# Designing a minibinder against a Rap1a immunity protein domain

The target was a Rap1a immunity protein domain-containing protein from an unclassified Caulobacter.

Target sequence: MFSSRVLIGAFALGATATASLAWAQFGAANYGDVWLESSAAQRATLFDNYVGDLRLRAQPSSGDHPMITRYKVNQLACLDSGKVDFDAINKVVGQYYAHPRFKCMTPEIVSSIAIESICRPYLSRDPGYMLPPLPAPCPSVSPQE

Starting binder, 63 residues: FRLNTEEFKGLTNEEGIEKLKEKFKDKPNVLRSIDYTVEEYGPENPKFIIKLYMVIERILRYQ

A model of the two together, with the target as the first chain:
């Protein structure tokens, strides 16, 4: 299983200039390496789409647990503050993708984690705040546990 | 498709974890993250099922 994915992913992506096309073609094992080779324009498009989707999803719903309502309210406040812009997201996403544990995660997942990091002052202003757990490390990284 | 946290009301954390594992038994990335979260944070926290819900929703939406 692992040898087949490594052979397919490693050689096809190294030469392409279109990171979003490469994401669609390979889908899984090397999102982070593809991201690090992508252009600022490609990244800005993804971030604009993601933040727009996030604002819609972060509207509170009547079925939400109170802790989720507080998370959404605080996240929206952070988005409205202007602290989540291209330069901030791009920097923090790049920092996460430098670590192998994140390289198999889609840019949308890593962007969501990055935005939580940027928004920590807003998310932590309630005494009992909770950040969502990170997803499991990528399978190519042994978890030691 | 959207997790409703009300469906876990009254369950122990262990019961909630098993319910989530059965619900997502065909999604290996979700199952891995459930197991990882149980090992990292332990299941005794009263907010534990909500933590699982949040990480599962992130994976399901953007995997």

However plausible they seem, all structures and binding effects here were computed, not measured.

## Helix 2 and the target's proline-rich loop

In round 1, the binder edits Asn4→Asp/Asp35→Glu/Tyr36→Phe left predicted binding about as before, so the starting design remained the baseline. Positions 4 and 35 had no stable contact either way. Phe36 still lay against target Ala136 and Pro137 but lacked the hydroxyl that had bonded to Arg101, suggesting that this hydrogen bond was dispensable.

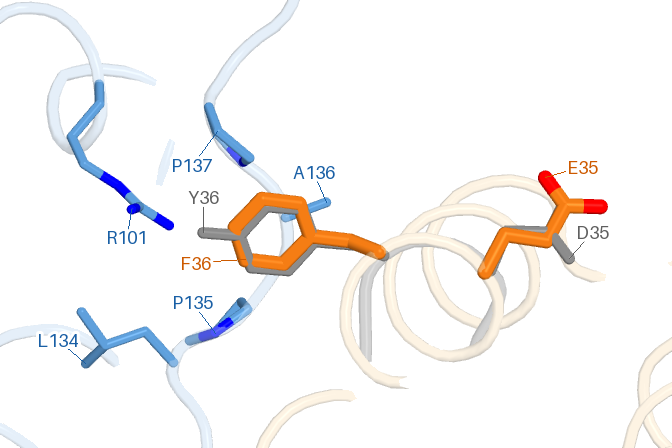
Tyr36→Phe and Asp35→Glu near target Arg101 and Pro137, with old side chains gray, new ones orange and target residues blue. In every panel, a dashed line is a polar contact in that particular model; some don't hold up in repeat predictions, and the text doesn't count them.

Round 2 tried Ser33→Met/Lys51→Phe/Tyr53→Met, which would probably have compromised binding severely. Ser33 had hydrogen-bonded to the backbone of target Ala136, while Lys51 had rested on Met130 and Pro133, and Tyr53 on Ile68. The variant could not be placed reliably, and no single edit could be blamed.

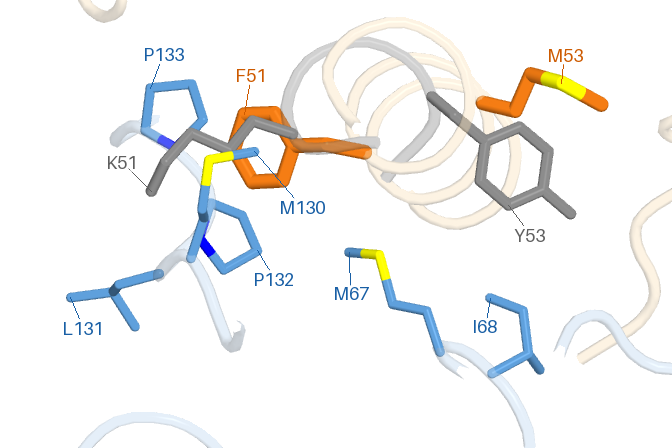
Lys51→Phe and Tyr53→Met beside target Ile68, Met130 and Pro133.

Once Ser33→Met/Glu39→Gln was made in round 3, the modelled grip was far looser than the baseline's. Removing binder Glu39's charge near target Glu145 should have eased repulsion, so suspicion fell on Met33, which is bulkier than serine and has no hydroxyl to offer the backbone. Without a dependable pose, this remained an inference.

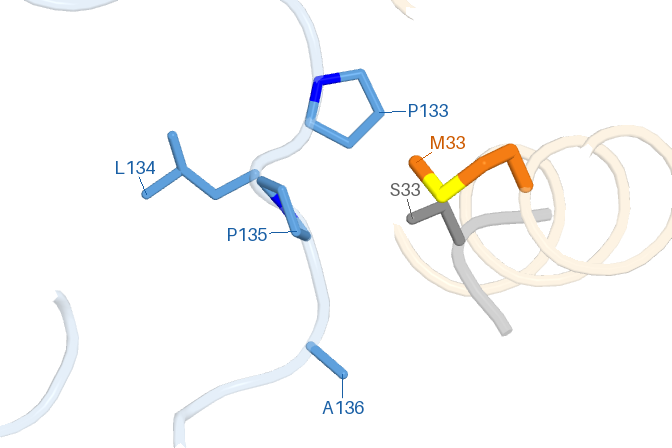
Ser33→Met beside target Pro135 and Ala136.

## Helix 3 and its neighbours

Round 4 introduced Tyr41→Leu/Lys51→Leu/Arg58→Tyr, and predicted binding declined. Binder Tyr41 and Lys51 had both touched target Pro133. Arg58 had lain against Ile109 and Ile113, hydrogen-bonded to Ser112 and formed a salt bridge with Glu116. Tyrosine cannot supply that charge, a plausible cost, though the variant's position was uncertain.

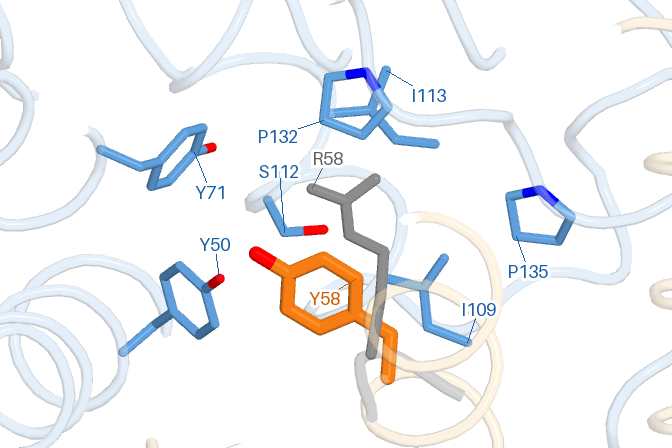
Arg58→Tyr among target Ile109, Ser112 and Ile113.

In round 5, Asn4→Leu/Arg58→Ser/Arg61→Tyr likely made a much looser binder, and no convincing complex emerged. Replacing binder Arg61 removed a positive charge near target Arg57, but serine at 58 was short and neutral, probably unable to replace arginine's reach toward Glu116.

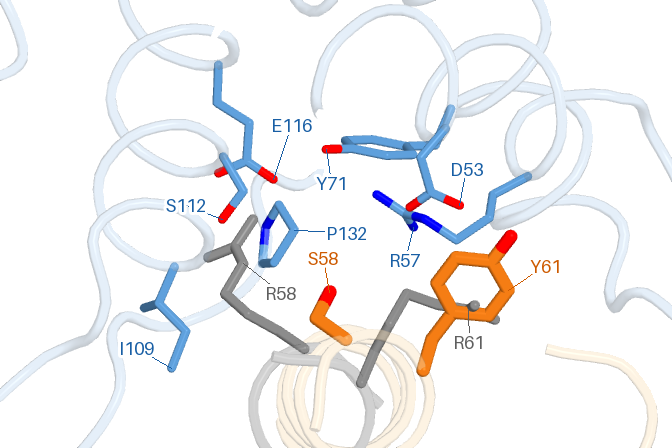
Arg58→Ser and Arg61→Tyr, overlaid on the earlier pose, near target Arg57, Ser112 and Glu116.

Put simply, round 6's Arg32→Ala/Thr37→Ile/Glu40→Ile made the binder stick far less tightly in the prediction. Arg32 had lain along target Ala136 and Pro139 and bonded to the Pro137 backbone, Thr37 had touched Pro133, and Glu40 had only grazed Glu145. Alanine may have left the loop unsupported, but no trustworthy pose showed this.

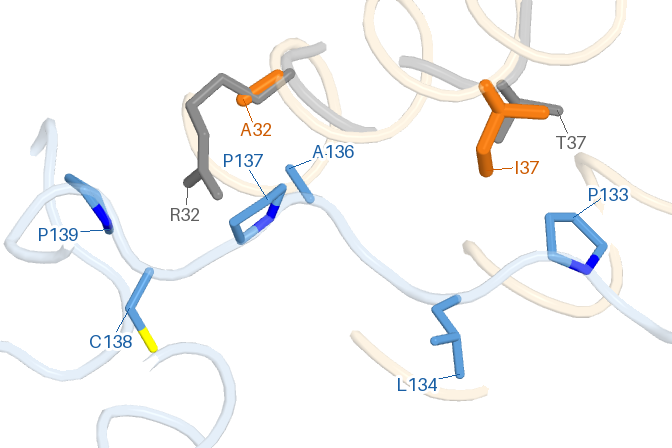
Arg32→Ala and Thr37→Ile along target Pro133, Pro137 and Pro139.

Had round 7's Lys51→Phe/Arg58→Phe been adopted, binding would probably have suffered greatly. The binder's placement again became uncertain. Both edits traded a flexible, charged chain for a rigid ring, and Phe58 could offer no polar partner to target Ser112 or Glu116.

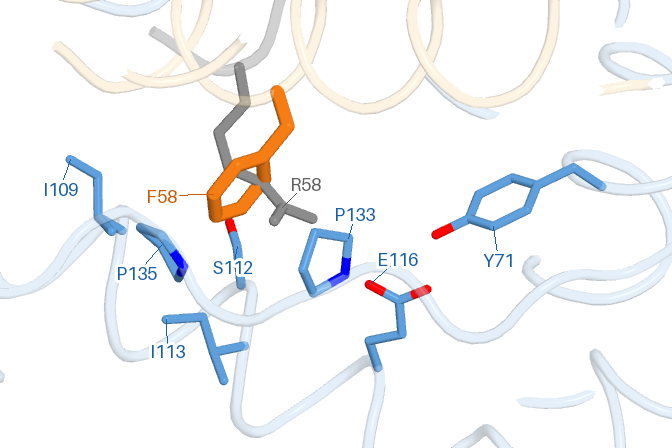
Arg58→Phe near target Ser112, Ile113 and Glu116.

## The edges of the interface

With Asn4→Phe/Glu39→Asp in round 8, the binder was expected to grip more loosely. Position 4 stayed clear of the target, and the shorter Asp39 no longer approached target Glu145. Binder Tyr53 lost contact with target Ile68, which may have mattered, though the link to these edits was unclear.

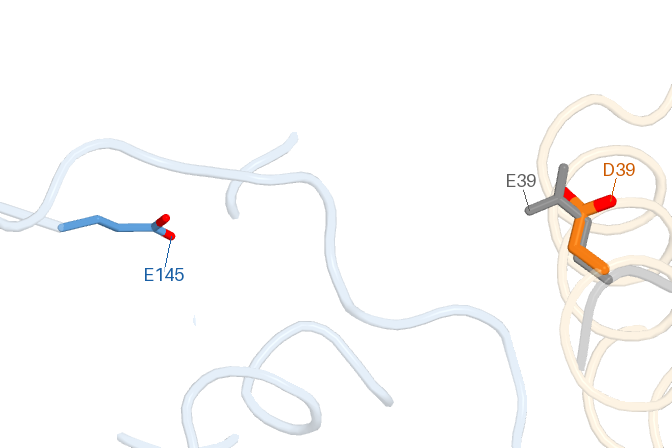
Glu39→Asp with target Glu145.

Round 9 made the edits Met54→Ile/Arg61→Glu, and the computed outcome was a steep decline. Binder Met54 had nestled among target Ile68, Tyr71 and Pro132, where shorter, branched isoleucine might fit poorly. Glu61 could have attracted target Arg57, but target Asp53 was also in that region. No reliable structure settled the cause.

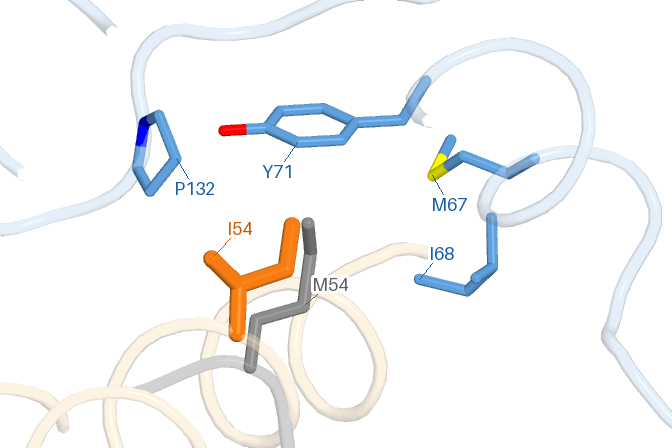
Met54→Ile among target Ile68, Tyr71 and Pro132.

Round 10's Asn4→His/Arg32→Gln/Tyr62→Asp likely loosened binding greatly, leaving the pose unresolved. Binder Tyr62 had touched target Tyr50, Glu108 and Ile109 and hydrogen-bonded to Asp53 and Arg57. Aspartate would bring negative charge to an already acidic patch, while Gln32 offered less reach along the proline-rich loop than arginine.

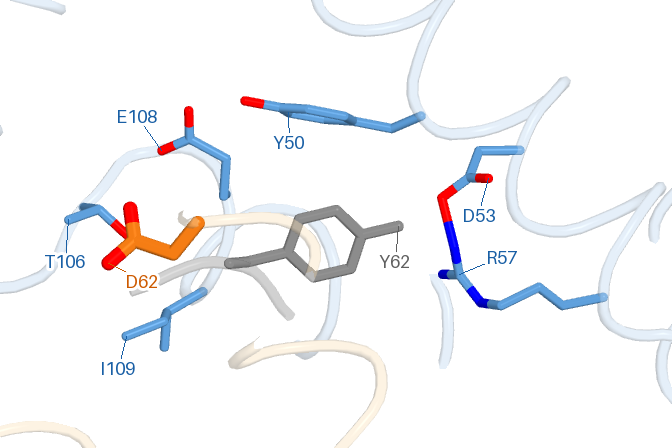
Tyr62→Asp near target Asp53, Arg57 and Glu108.

In round 11, Tyr36→Phe/Phe48→Ile made the binder stick more tightly in the model, and this became the baseline. Phe36 again kept target Ala136 and Pro137 while giving up Arg101, and binder Arg58 gained contact with Pro135. Position 48 had no lasting target contact. Since Phe36 had brought no gain in round 1's combination, Ile48 may have helped indirectly, but neither was tested alone.

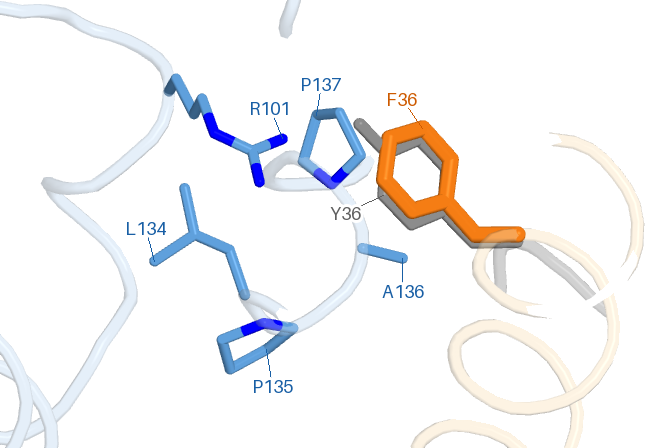
Tyr36→Phe beside target Arg101, Ala136 and Pro137.

Round 12 tested Arg2→Met/Leu3→Asn/Arg32→Met, which would probably have compromised binding. Met2 lost arginine's hydrogen bond to the backbone of target Gly63, and Asn3 only brushed Gly63 and Asp64. Met32 lost the Pro137 backbone bond and Pro139 contact, and binder Arg58 left Pro135. Methionine preserves much of arginine's length but cannot donate those hydrogen bonds, a possible explanation.

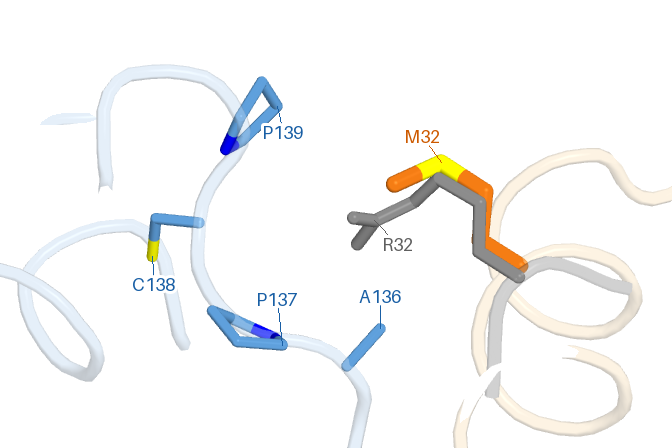
Arg32→Met along target Ala136, Pro137 and Pro139.

After Tyr41→Met/Tyr62→Ser in round 13, the predicted grip was about the same, and the baseline stood. Met41 let go of target Pro133. Ser62 kept Glu108 and Ile109 but lost Tyr50 and the backbone bond to Thr106, while binder Lys51 gained a bond to the Leu131 backbone. Neither ring seemed essential, so loss of Tyr62's ring alone was unlikely to explain round 10.

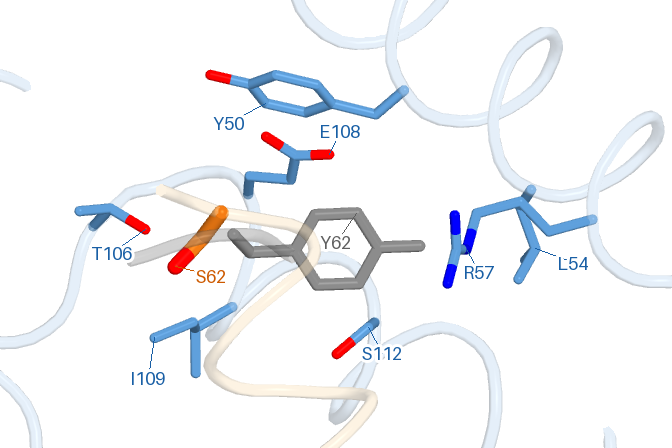
Tyr62→Ser near target Tyr50, Glu108 and Ile109.

## The two ends of helix 3

Round 14 brought Asn29→Gln/Glu40→Thr/Arg61→Ala, and predicted binding improved, making this the new baseline. Positions 29 and 40 had no steady contacts. Ala61 only skimmed target Arg57, where arginine had pressed a like charge against it, so relief of repulsion was a plausible contributor. Binder Arg58 gained target Pro132, while it and Tyr62 lost Ile109.

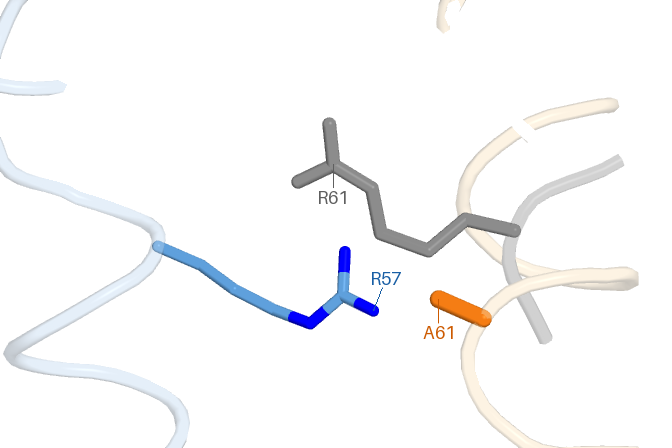
Arg61→Ala opposite target Arg57.

In round 15, Arg32→Ile/Lys51→Tyr/Ala61→Ser likely gave a looser binder. Ile32 lost target Pro139 and merely grazed Ala136. Tyr51 retained Met130 and Pro133, and Ser61 remained marginal. Despite some gains elsewhere, binder Lys47 and Ile50 lost Met130, and Arg58 lost Pro132. The shorter side chain at 32 or the ring at 51 may have unsettled the loop contacts.

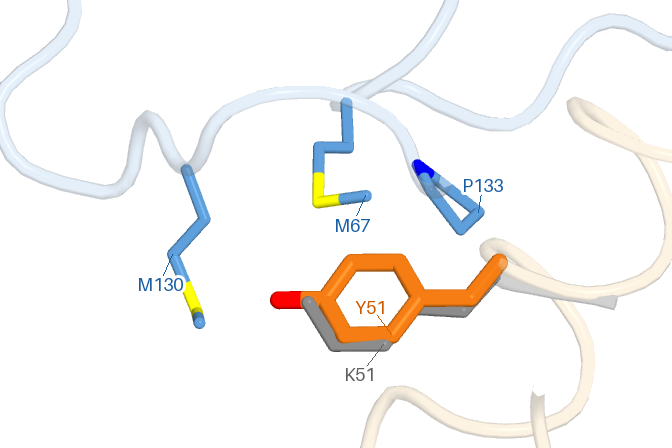
Lys51→Tyr beside target Met130 and Pro133.

Put simply, round 16's Pro43→Ala/Lys47→Met/Lys51→Leu tightened modelled binding, and all were carried into the baseline. Position 43 stayed off the target. Met47 kept target Met67 and Met130 and added His65, Leu51 kept Met130 and Pro133, and binder Tyr62 regained its bond to Arg57. Uncharged side chains probably suited this largely nonpolar patch better than lysines. Leu51's presence here also pointed toward Tyr58 as round 4's problem.

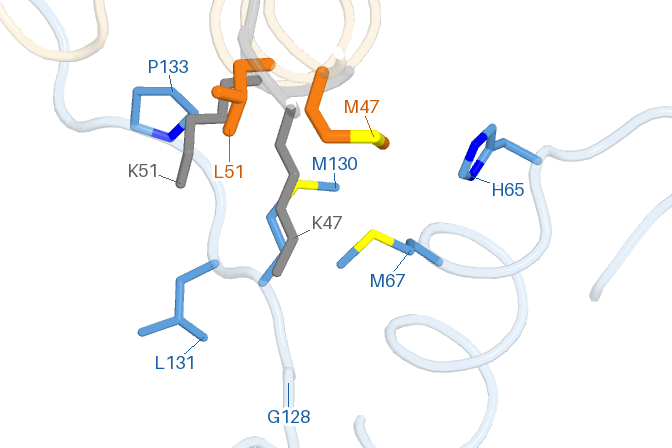
Lys47→Met and Lys51→Leu near target His65, Met67, Met130 and Pro133.

## The face of helix 3 and the adjoining helix

If round 17's Glu57→Gln/Arg58→Ile/Ala61→Thr had been kept, binding would probably have been much weaker. Binder Gln57 lost the salt bridge to target Arg57, although Thr61 now rested against that residue. Ile58 touched only Ile109, giving up arginine's bonds to Ser112, Glu116 and the Pro133 backbone, and binder Ile50 lost Ile68. Nonpolar contact apparently could not replace the charge pairs.

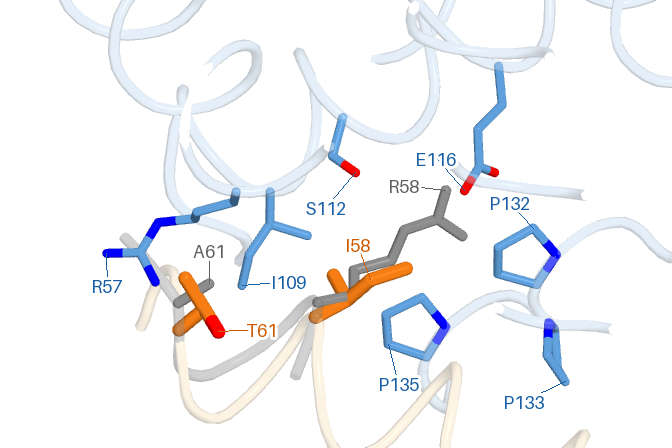
Arg58→Ile and Ala61→Thr near target Arg57, Ile109 and Glu116.

Once Gln29→Ile/Phe36→Met/Ile50→Gln was made in round 18, the computed grip loosened sharply and the pose became doubtful. Gln29 had only brushed target Phe26, but Phe36 had covered Ala136 and Pro137, and Ile50 had met His65, Ile68 and Met130. Losing a flat ring against proline, or putting an amide into a nonpolar patch, could each have hurt.

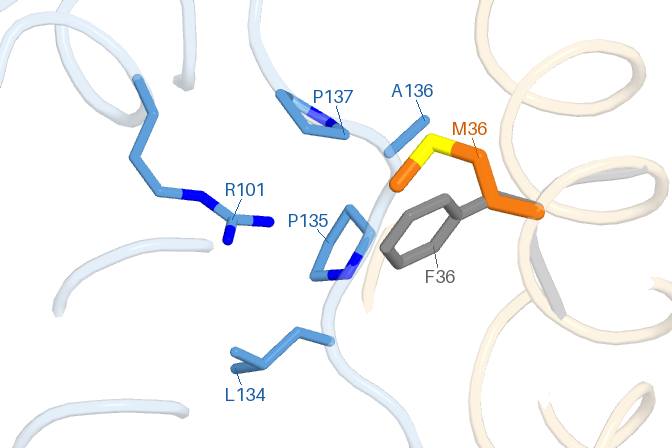
Phe36→Met, overlaid on the earlier pose, beside target Ala136 and Pro137.

Round 19 applied Gln29→Pro/Ile50→His, and the predicted result was a large decline. Pro29 settled against target Phe26, but His50 kept only His65, losing Ile68 and Met130. Binder Met54 also lost Tyr71, and Tyr62 lost packing with Asp53 and Arg57. As in round 18, a polar residue at 50 seemed a poor fit, though position 29 changed both times.

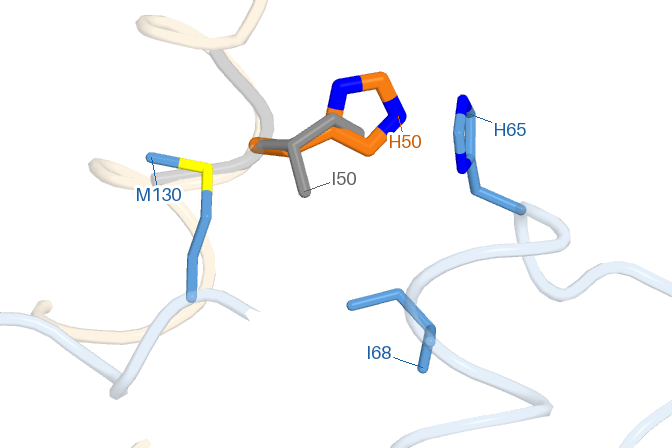
Ile50→His near target His65, Ile68 and Met130.

## What the target wants from a binder

The best design came from round 16 and included the edits of rounds 11 and 14. It was predicted to bind far better than the start, with a confidently modelled interface.

Final binder: FRLNTEEFKGLTNEEGIEKLKEKFKDKPQVLRSIDFTVETYGAENPMIIILLYMVIERILAYQ

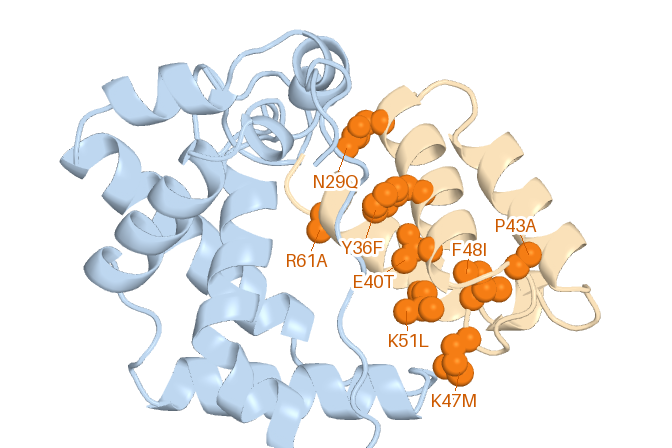
The final complex, with the target pale blue, the binder pale orange and side chains that differ from the start as orange spheres.

Because edits came in groups, the preferences at individual positions were inferences. The predictions favored arginine at binder position 58, joining target Ser112, Glu116 and the proline-rich loop; every variant replacing it fared worse. Around it they favored a nonpolar face of Met47, Ile50, Leu51, Met54, Val55 and Ile59, covering target Met67, Ile68, Tyr71 and the stretch from Met130 to Pro135.

On helix 2, they favored long, hydrogen-bonding Arg32, small Ser33 and an aromatic ring at 36 along target Ala136 to Pro139. Opposite target Arg57, they favored acidic Glu57 and small, neutral Ala61. The binder's tyrosines at 41 and 62 appeared more negotiable. The predictions argued against bulk at 33, polar residues at 50, rings at 51, branching at 54, positive charge at 61 and negative charge at 62.